Mutating a nanobody against a mycobacterial DUF732 protein

The target is a DUF732 domain-containing protein from Mycobacteriaceae, possibly a single domain of it.

Target sequence: MFSRLTTASAIVAAALGSTLALSTGTATASPAQDEQFANILTQLDIPHESPEQAATLGNHICRLLAENGAAGPNPVPVVRGVVTTLTNGGLEKGQAVQVMRASAAIYCPQFGSVMGR

Starting nanobody, numbered sequentially rather than by an antibody scheme: QVQLVESGGGLVQAGGSLRLSCAASGFTIKGNIVAWYRQAPGKEREWVAAIITGISSTKYADSVKGRFTISRDNAKNTVYLQMNSLKPEDTAVYYCYVHDYDDYWGQGTQVTVSA

Backbone model:
């Protein structure tokens, strides 16, 4: 279907593959979400090599939240533990909190409510 | 099955250098926080250095700043600790550590620094 709508598809093969981006703004890990996360890291003065590399941290934080039970009955220790893990890795506490919040907002929004405000 | 294997320890004279390696299997170090700890005889295990492998963030204990450098090689799934200007008080068993879902420790590698 969409391939017929792209009559310049041979020339714009990149446009063909790309425009199933009807998932833009969803919770899927997309290049745009990785750029958004990387921009937040830049605003926080956190060096990173590329949006793709930076996204590995965001996804790891989401995995820590999920596997340690942030959706469970006692999310506060889980959230605090993620912040502690990040500060042990060299982030300042304010950076760690904002990185965790950004990771949840971009990659695992189901944990957004446990971040508080 | 997560496994961490340390290597590169040994006997070295004060002022010398050693490079420790922590090879990981059963998970990728990319995106993880990896740390080195050490334990001298009769002392509590102490934190030495850490790296957030998804970004360029490192942190060092004050006792090793300027002498030790933590780094990674994502292609080899390995973290390194370069130890320069070694002192007798650096003598300890060095452990690689990851908190992934549980706490994972390597078996340790002995570093002995002689006067």

All structures and binding changes described here are computational predictions, not experimental observations.

Q: Round 1 makes two mutations in the starting nanobody, G31→S in CDR1 and T58→D in CDR2. How does the pair fare?

A: It is predicted to be harmful, so the starting design remains the parent, the best design so far. The binder's G31 only grazes target T56, L57 and H60, and its T58 lies at the edge of target G89 and G90. The variant cannot be placed reliably on the target. Such light contacts do not explain the setback, and neither mutation can be blamed individually.

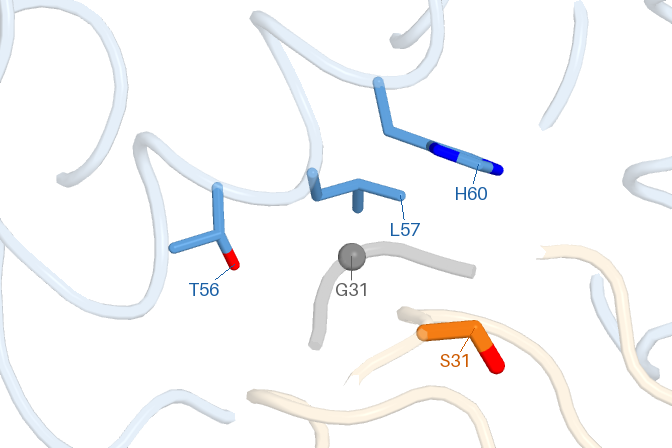
G31→S beside target T56, L57 and H60, with the old side chain gray, the new one orange and target residues blue. Each close-up shows one of several predicted models, with close polar atoms joined by dashes; some don't hold up in repeat predictions, and the text doesn't count them.

Q: Round 2 tries I33→V in CDR1. What does removing one carbon do?

A: The mutation is predicted to be helpful, and V33 joins the parent. Valine rests against the target's helical T85 just as isoleucine does. Elsewhere, binder I55 gains contact with target A54, and binder N74 forms a hydrogen bond to target Q53. The smaller side chain may let the nanobody settle more comfortably while keeping its nonpolar contact.

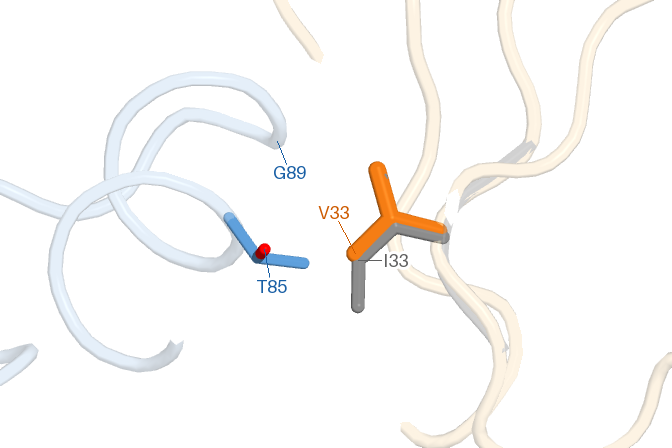
I33→V with target T85 and G89.

Q: What happens in round 3, with S57→Y in CDR2?

A: This is predicted to be very harmful, and the parent keeps serine. The binder's S57 hydrogen-bonds to the backbone of target G89, whereas the tyrosine variant has no dependable modelled position. Tyrosine also has a hydroxyl, but carries it beyond a bulky ring, probably too far out to make the same short link.

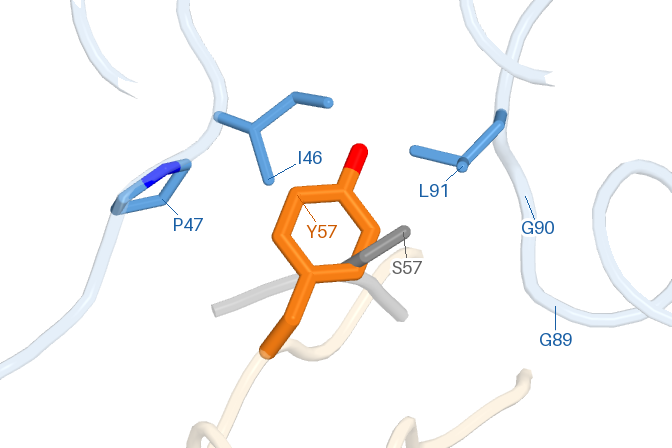
S57→Y with target I46, P47, G89, G90 and L91.

Q: Round 4 tests S57→L. How does a nonpolar side chain do here?

A: Leucine is predicted to be very harmful and is dropped. Its side chain cannot replace serine's hydrogen bond to the target's G89 backbone, and the modelled complex is again uncertain. Together, the two substitutions suggest that this position needs a small polar group.

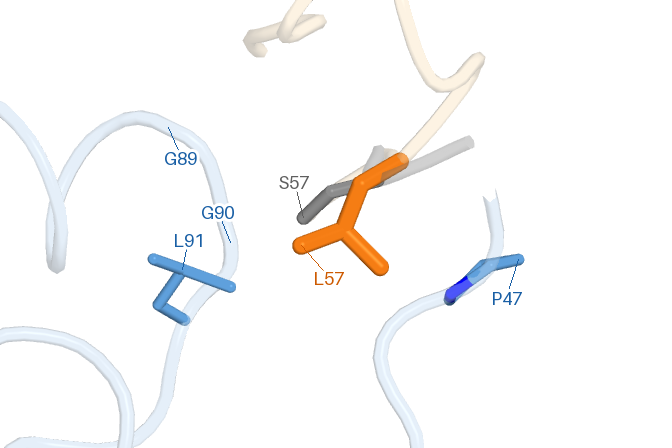
S57→L with target P47, G89, G90 and L91.

Q: Round 5 combines G54→N and I55→V in CDR2. What is the result?

A: The combination is predicted to be very harmful, leaving the parent unchanged. Binder G54 makes a backbone-to-backbone hydrogen bond with target A54, while binder I55 nestles against target I46, H48, A54 and L57. No trustworthy arrangement emerges for the variant. Adding a side chain where two backbones meet could be disruptive, but this round alone cannot separate the mutations.

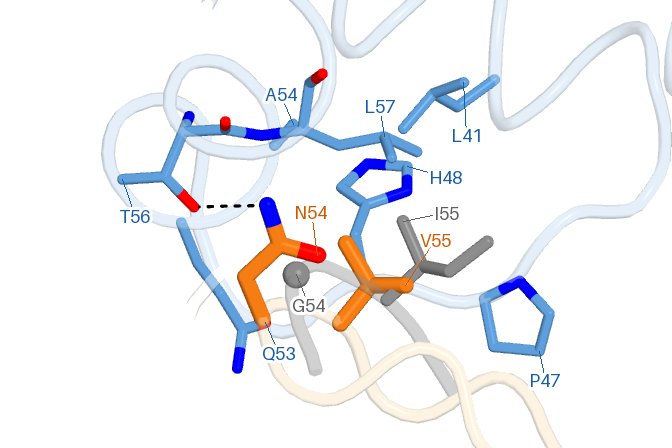
G54→N and I55→V with target L41, P47, H48, Q53, A54, T56 and L57.

Q: In round 6, what comes of I55→F?

A: A large harmful effect is predicted, so isoleucine stays. The binder's I55 sits between the target's loop residues I46 and H48 and its helical A54 and L57. With phenylalanine, it is unclear how the proteins would meet. The ring is hydrophobic too, but its broad, flat shape may not fit this largely nonpolar site.

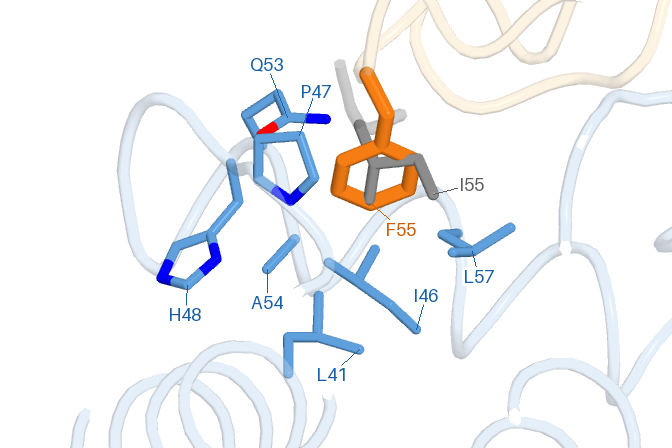
I55→F with target L41, I46, P47, H48, Q53, A54 and L57.

Q: Round 7 moves to CDR3 with D100→S. What follows?

A: The mutation is predicted to be very harmful and is not kept. Binder D100 forms a salt bridge with target R63, and the serine variant yields no convincing complex. Serine is shorter and uncharged, so it presumably cannot stand in for the carboxylate that helps hold CDR3 in this parent.

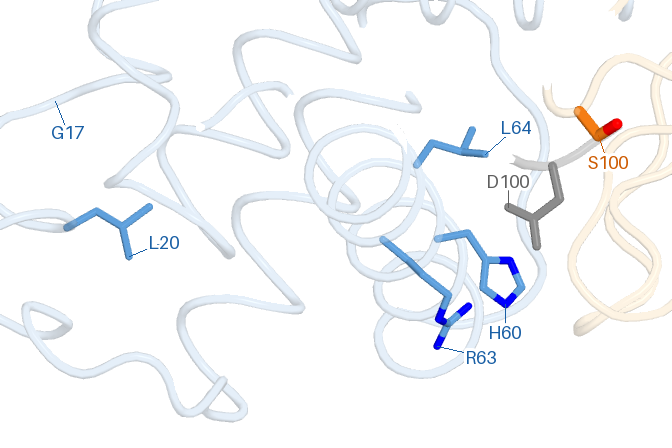
D100→S with target G17, L20, H60, R63 and L64.

Q: Round 8 replaces isoleucine with its isomer, I55→L. What is the effect?

A: The swap is predicted to be very harmful, and the parent retains I55 with its contacts to target I46, H48, A54 and L57. The leucine variant finds no well-defined placement. Since the two residues match in size and are both hydrophobic, shape is the likely issue: isoleucine branches at the beta carbon, next to the backbone, and leucine branches one carbon farther out.

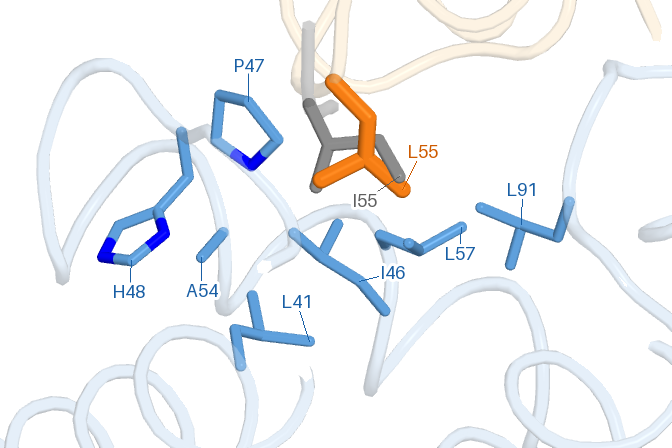
I55→L with target L41, I46, P47, H48, A54, L57 and L91.

Q: Round 9 introduces H99→D in CDR3. How does the design respond?

A: This mutation is predicted to be very helpful, and D99 is carried forward. The binder's H99 has no consistent contact with the target, whereas aspartate hydrogen-bonds to target H60 and lies against target T85. A short side chain that accepts hydrogen bonds seems well matched to these polar helical residues, putting an idle position to work.

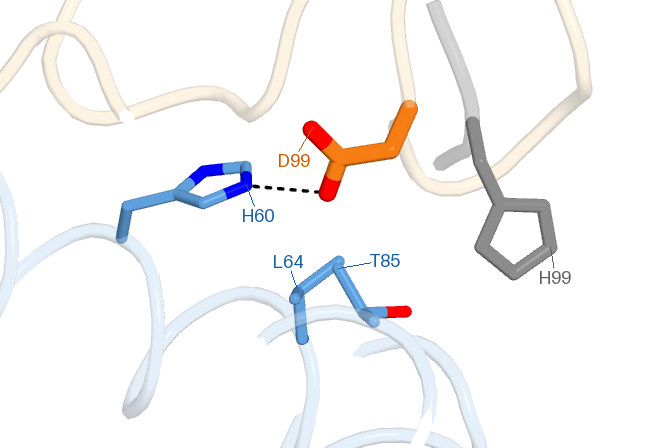
H99→D with target H60, L64 and T85.

Q: What does removing a hydroxyl do in round 10, with Y101→F in CDR3?

A: It is predicted to be helpful, and F101 enters the parent. The binder's tyrosine lies against target E67 and N68. Phenylalanine keeps N68 but otherwise contacts target L64, V78, G81 and V82, a mostly nonpolar helical surface that probably suits a ring with no polar tip.

Other contacts shift too. Binder D99 trades its hydrogen bond to target H60 for one to T85. Binder D100 gives up the R63 salt bridge and bonds to H60, so that bridge is not essential in every design. The binder's K30 gains a backbone hydrogen bond with target R63, and its N74 loses the bond to Q53.

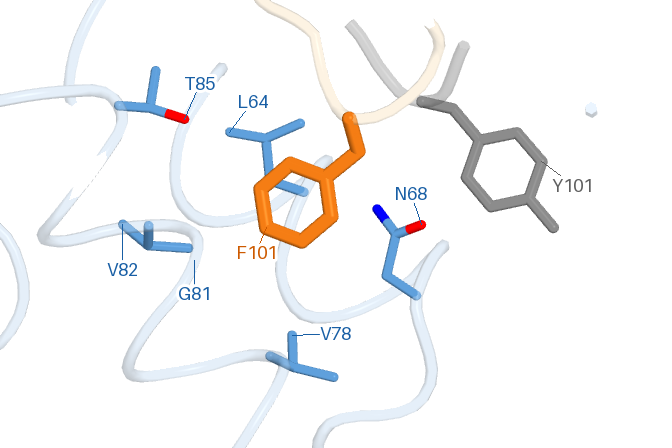
Y101→F with target L64, N68, V78, G81, V82 and T85.

Q: Round 11 puts proline into CDR2 with G54→P. How does it do?

A: Proline is predicted to be very harmful, so glycine remains. The backbone hydrogen bond between binder G54 and target A54 has no clear counterpart, because the variant's position is unresolved. Proline lacks a backbone NH and restricts the shape of a loop, and either property could upset such a close approach.

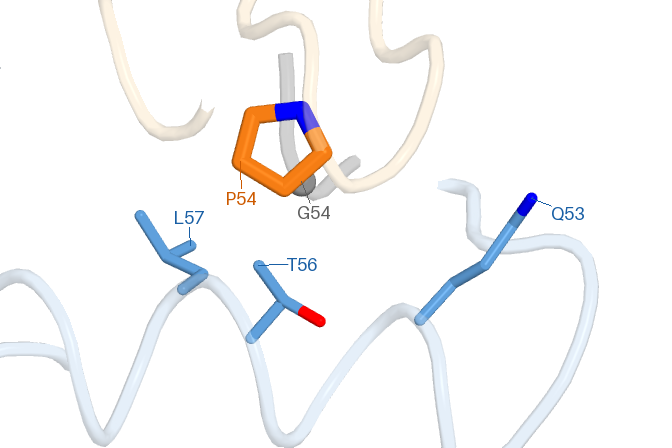
G54→P with target Q53, T56 and L57.

Q: Round 12 pairs N32→V in CDR1 with G54→Y in CDR2. What is the outcome?

A: Together they are predicted to be very harmful, and both are discarded. In the parent, binder N32 leans on target H60 and binder G54 bonds to the backbone of target A54. The variant gives no reliable binding geometry. A ring in place of glycine may crowd the target helix, but the contribution of N32→V is unknown.

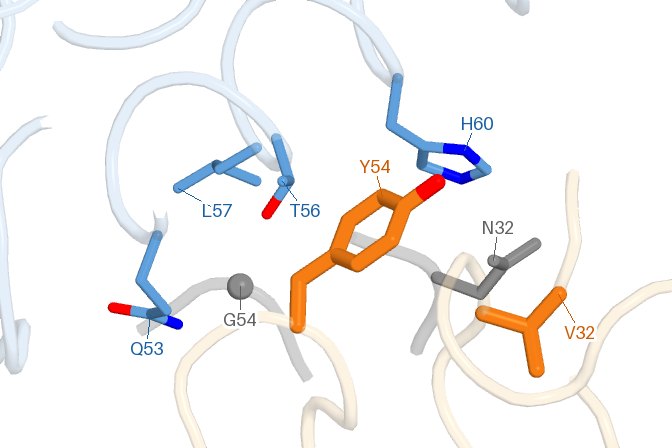
N32→V and G54→Y with target Q53, T56, L57 and H60.

Q: What about I55→N with S57→V, both in CDR2, in round 13?

A: The prediction is that this pair is very harmful, and the parent stands. Asparagine brings a polar amide to the spot where binder I55 meets target I46, H48, A54 and L57. Valine removes the hydroxyl with which binder S57 bonds to target G89. The modelled complex is too uncertain to show new contacts, and either mismatch could be responsible.

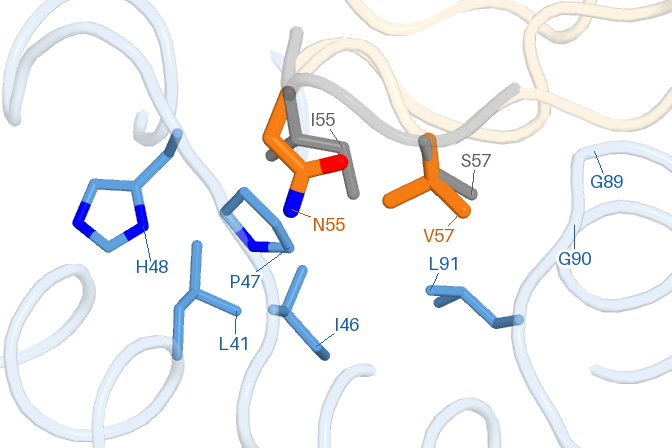
I55→N and S57→V with target L41, I46, P47, H48, G89, G90 and L91.

Q: Round 14 tests I55→V on its own. What does it show?

A: This mutation is predicted to be harmless, though with no clear gain the parent keeps isoleucine. Valine still touches target I46, H48 and L57, losing only A54. It shares isoleucine's beta branching, which leucine and phenylalanine lack, so that shape may be what the site needs. The result also casts suspicion on G54→N in round 5, although the parent has changed since then.

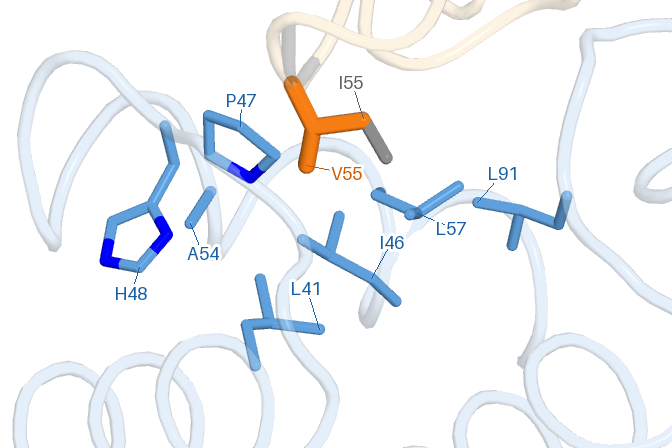
I55→V with target L41, I46, P47, H48, A54, L57 and L91.

Q: Round 15 makes K30→D in CDR1 and S56→V in CDR2. How do they fare?

A: The pair is predicted to be helpful, and both pass into the parent. Binder residue 30 exchanges its backbone hydrogen bond with target R63 for contact with target T56. Binder V56 keeps serine's backbone bond and packing with target P47, and also reaches H48. Meanwhile, binder N32 gains a hydrogen bond to target H60 as binder D100 loses its own. Valine may cover the target loop more fully, but the benefit cannot be assigned to either mutation alone.

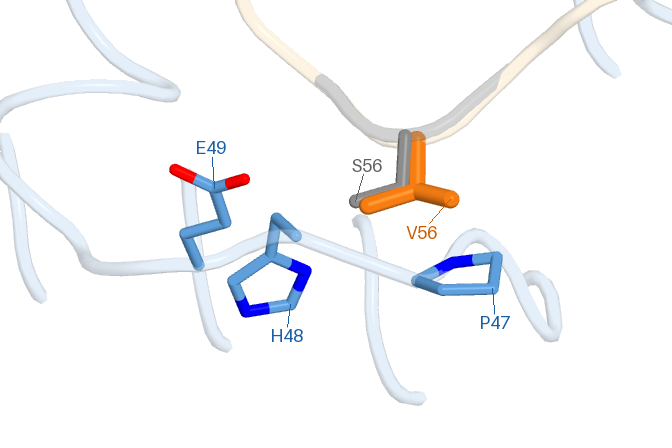
S56→V with target P47, H48 and E49.

Q: Round 16 tries G54→P in this updated parent. What happens?

A: It is predicted to be very harmful and is rejected. This time the contacts can be read: instead of glycine's bond to target A54, binder P54 makes a backbone hydrogen bond with target Q53 and presses against T56 and L57. The binder's G31 switches its backbone bond from target T56 to H60, and its V33 reaches target G89. However, binder N32 stops packing against H60, and binder V56 loses its backbone bond to P47. Proline appears to pull CDR2 out of alignment, at a cost the new contacts do not repay.

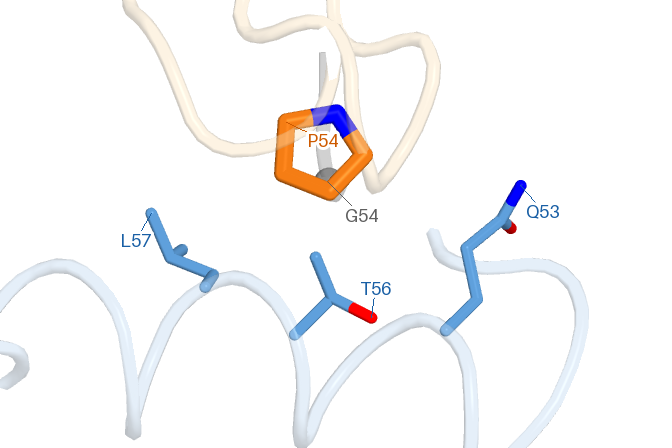
G54→P with target Q53, T56 and L57.

The best design overall is the parent from round 15, carrying K30→D, I33→V, S56→V, H99→D and Y101→F. It is predicted to bind much better than the starting nanobody, and its interface is modelled with confidence.

Final sequence: QVQLVESGGGLVQAGGSLRLSCAASGFTIDGNVVAWYRQAPGKEREWVAAIITGIVSTKYADSVKGRFTISRDNAKNTVYLQMNSLKPEDTAVYYCYVDDFDDYWGQGTQVTVSA

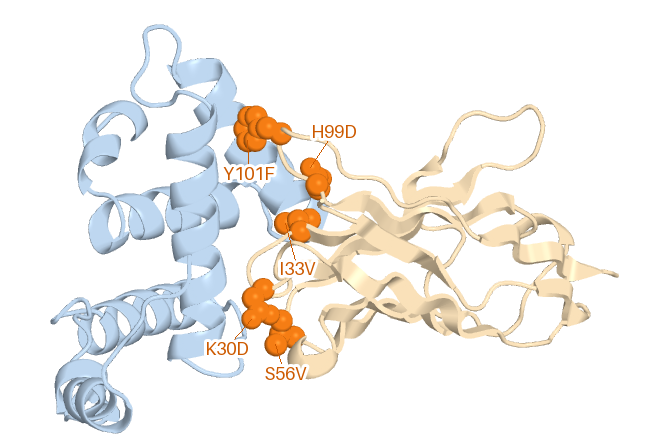
The final complex, with the target pale blue, the binder pale orange and side chains that differ from the start as orange spheres.

The predictions favor a binder whose CDR2 fits the target closely. That means glycine at 54 for the backbone bond to target A54, and a beta-branched hydrophobic residue, isoleucine or valine, at 55 against target I46, H48 and L57. The backbone of binder V56 pairs with target P47, and a small polar serine at 57 bonds to target G89. Binder I52, K59 and R72, never mutated here, add packing around target L57 and L91, a hydrogen bond to the T87 backbone and a salt bridge with E49, respectively.

In CDR3, the predictions favor aspartate at 99, which finally bonds to target T85 and N88, and phenylalanine at 101 on the patch around target L64, V78 and V82. In CDR1, they favor a compact valine at 33 against target T85, with binder D30 and G31 meeting T56 and binder N32 meeting H60.

The modelled results argue against proline, and probably other side chains, at binder position 54, against leucine or phenylalanine at 55, and against bulky or nonpolar residues at 57. Replacing binder D100 also calls for caution, since serine is predicted to be very harmful in a parent that still has the salt bridge to target R63.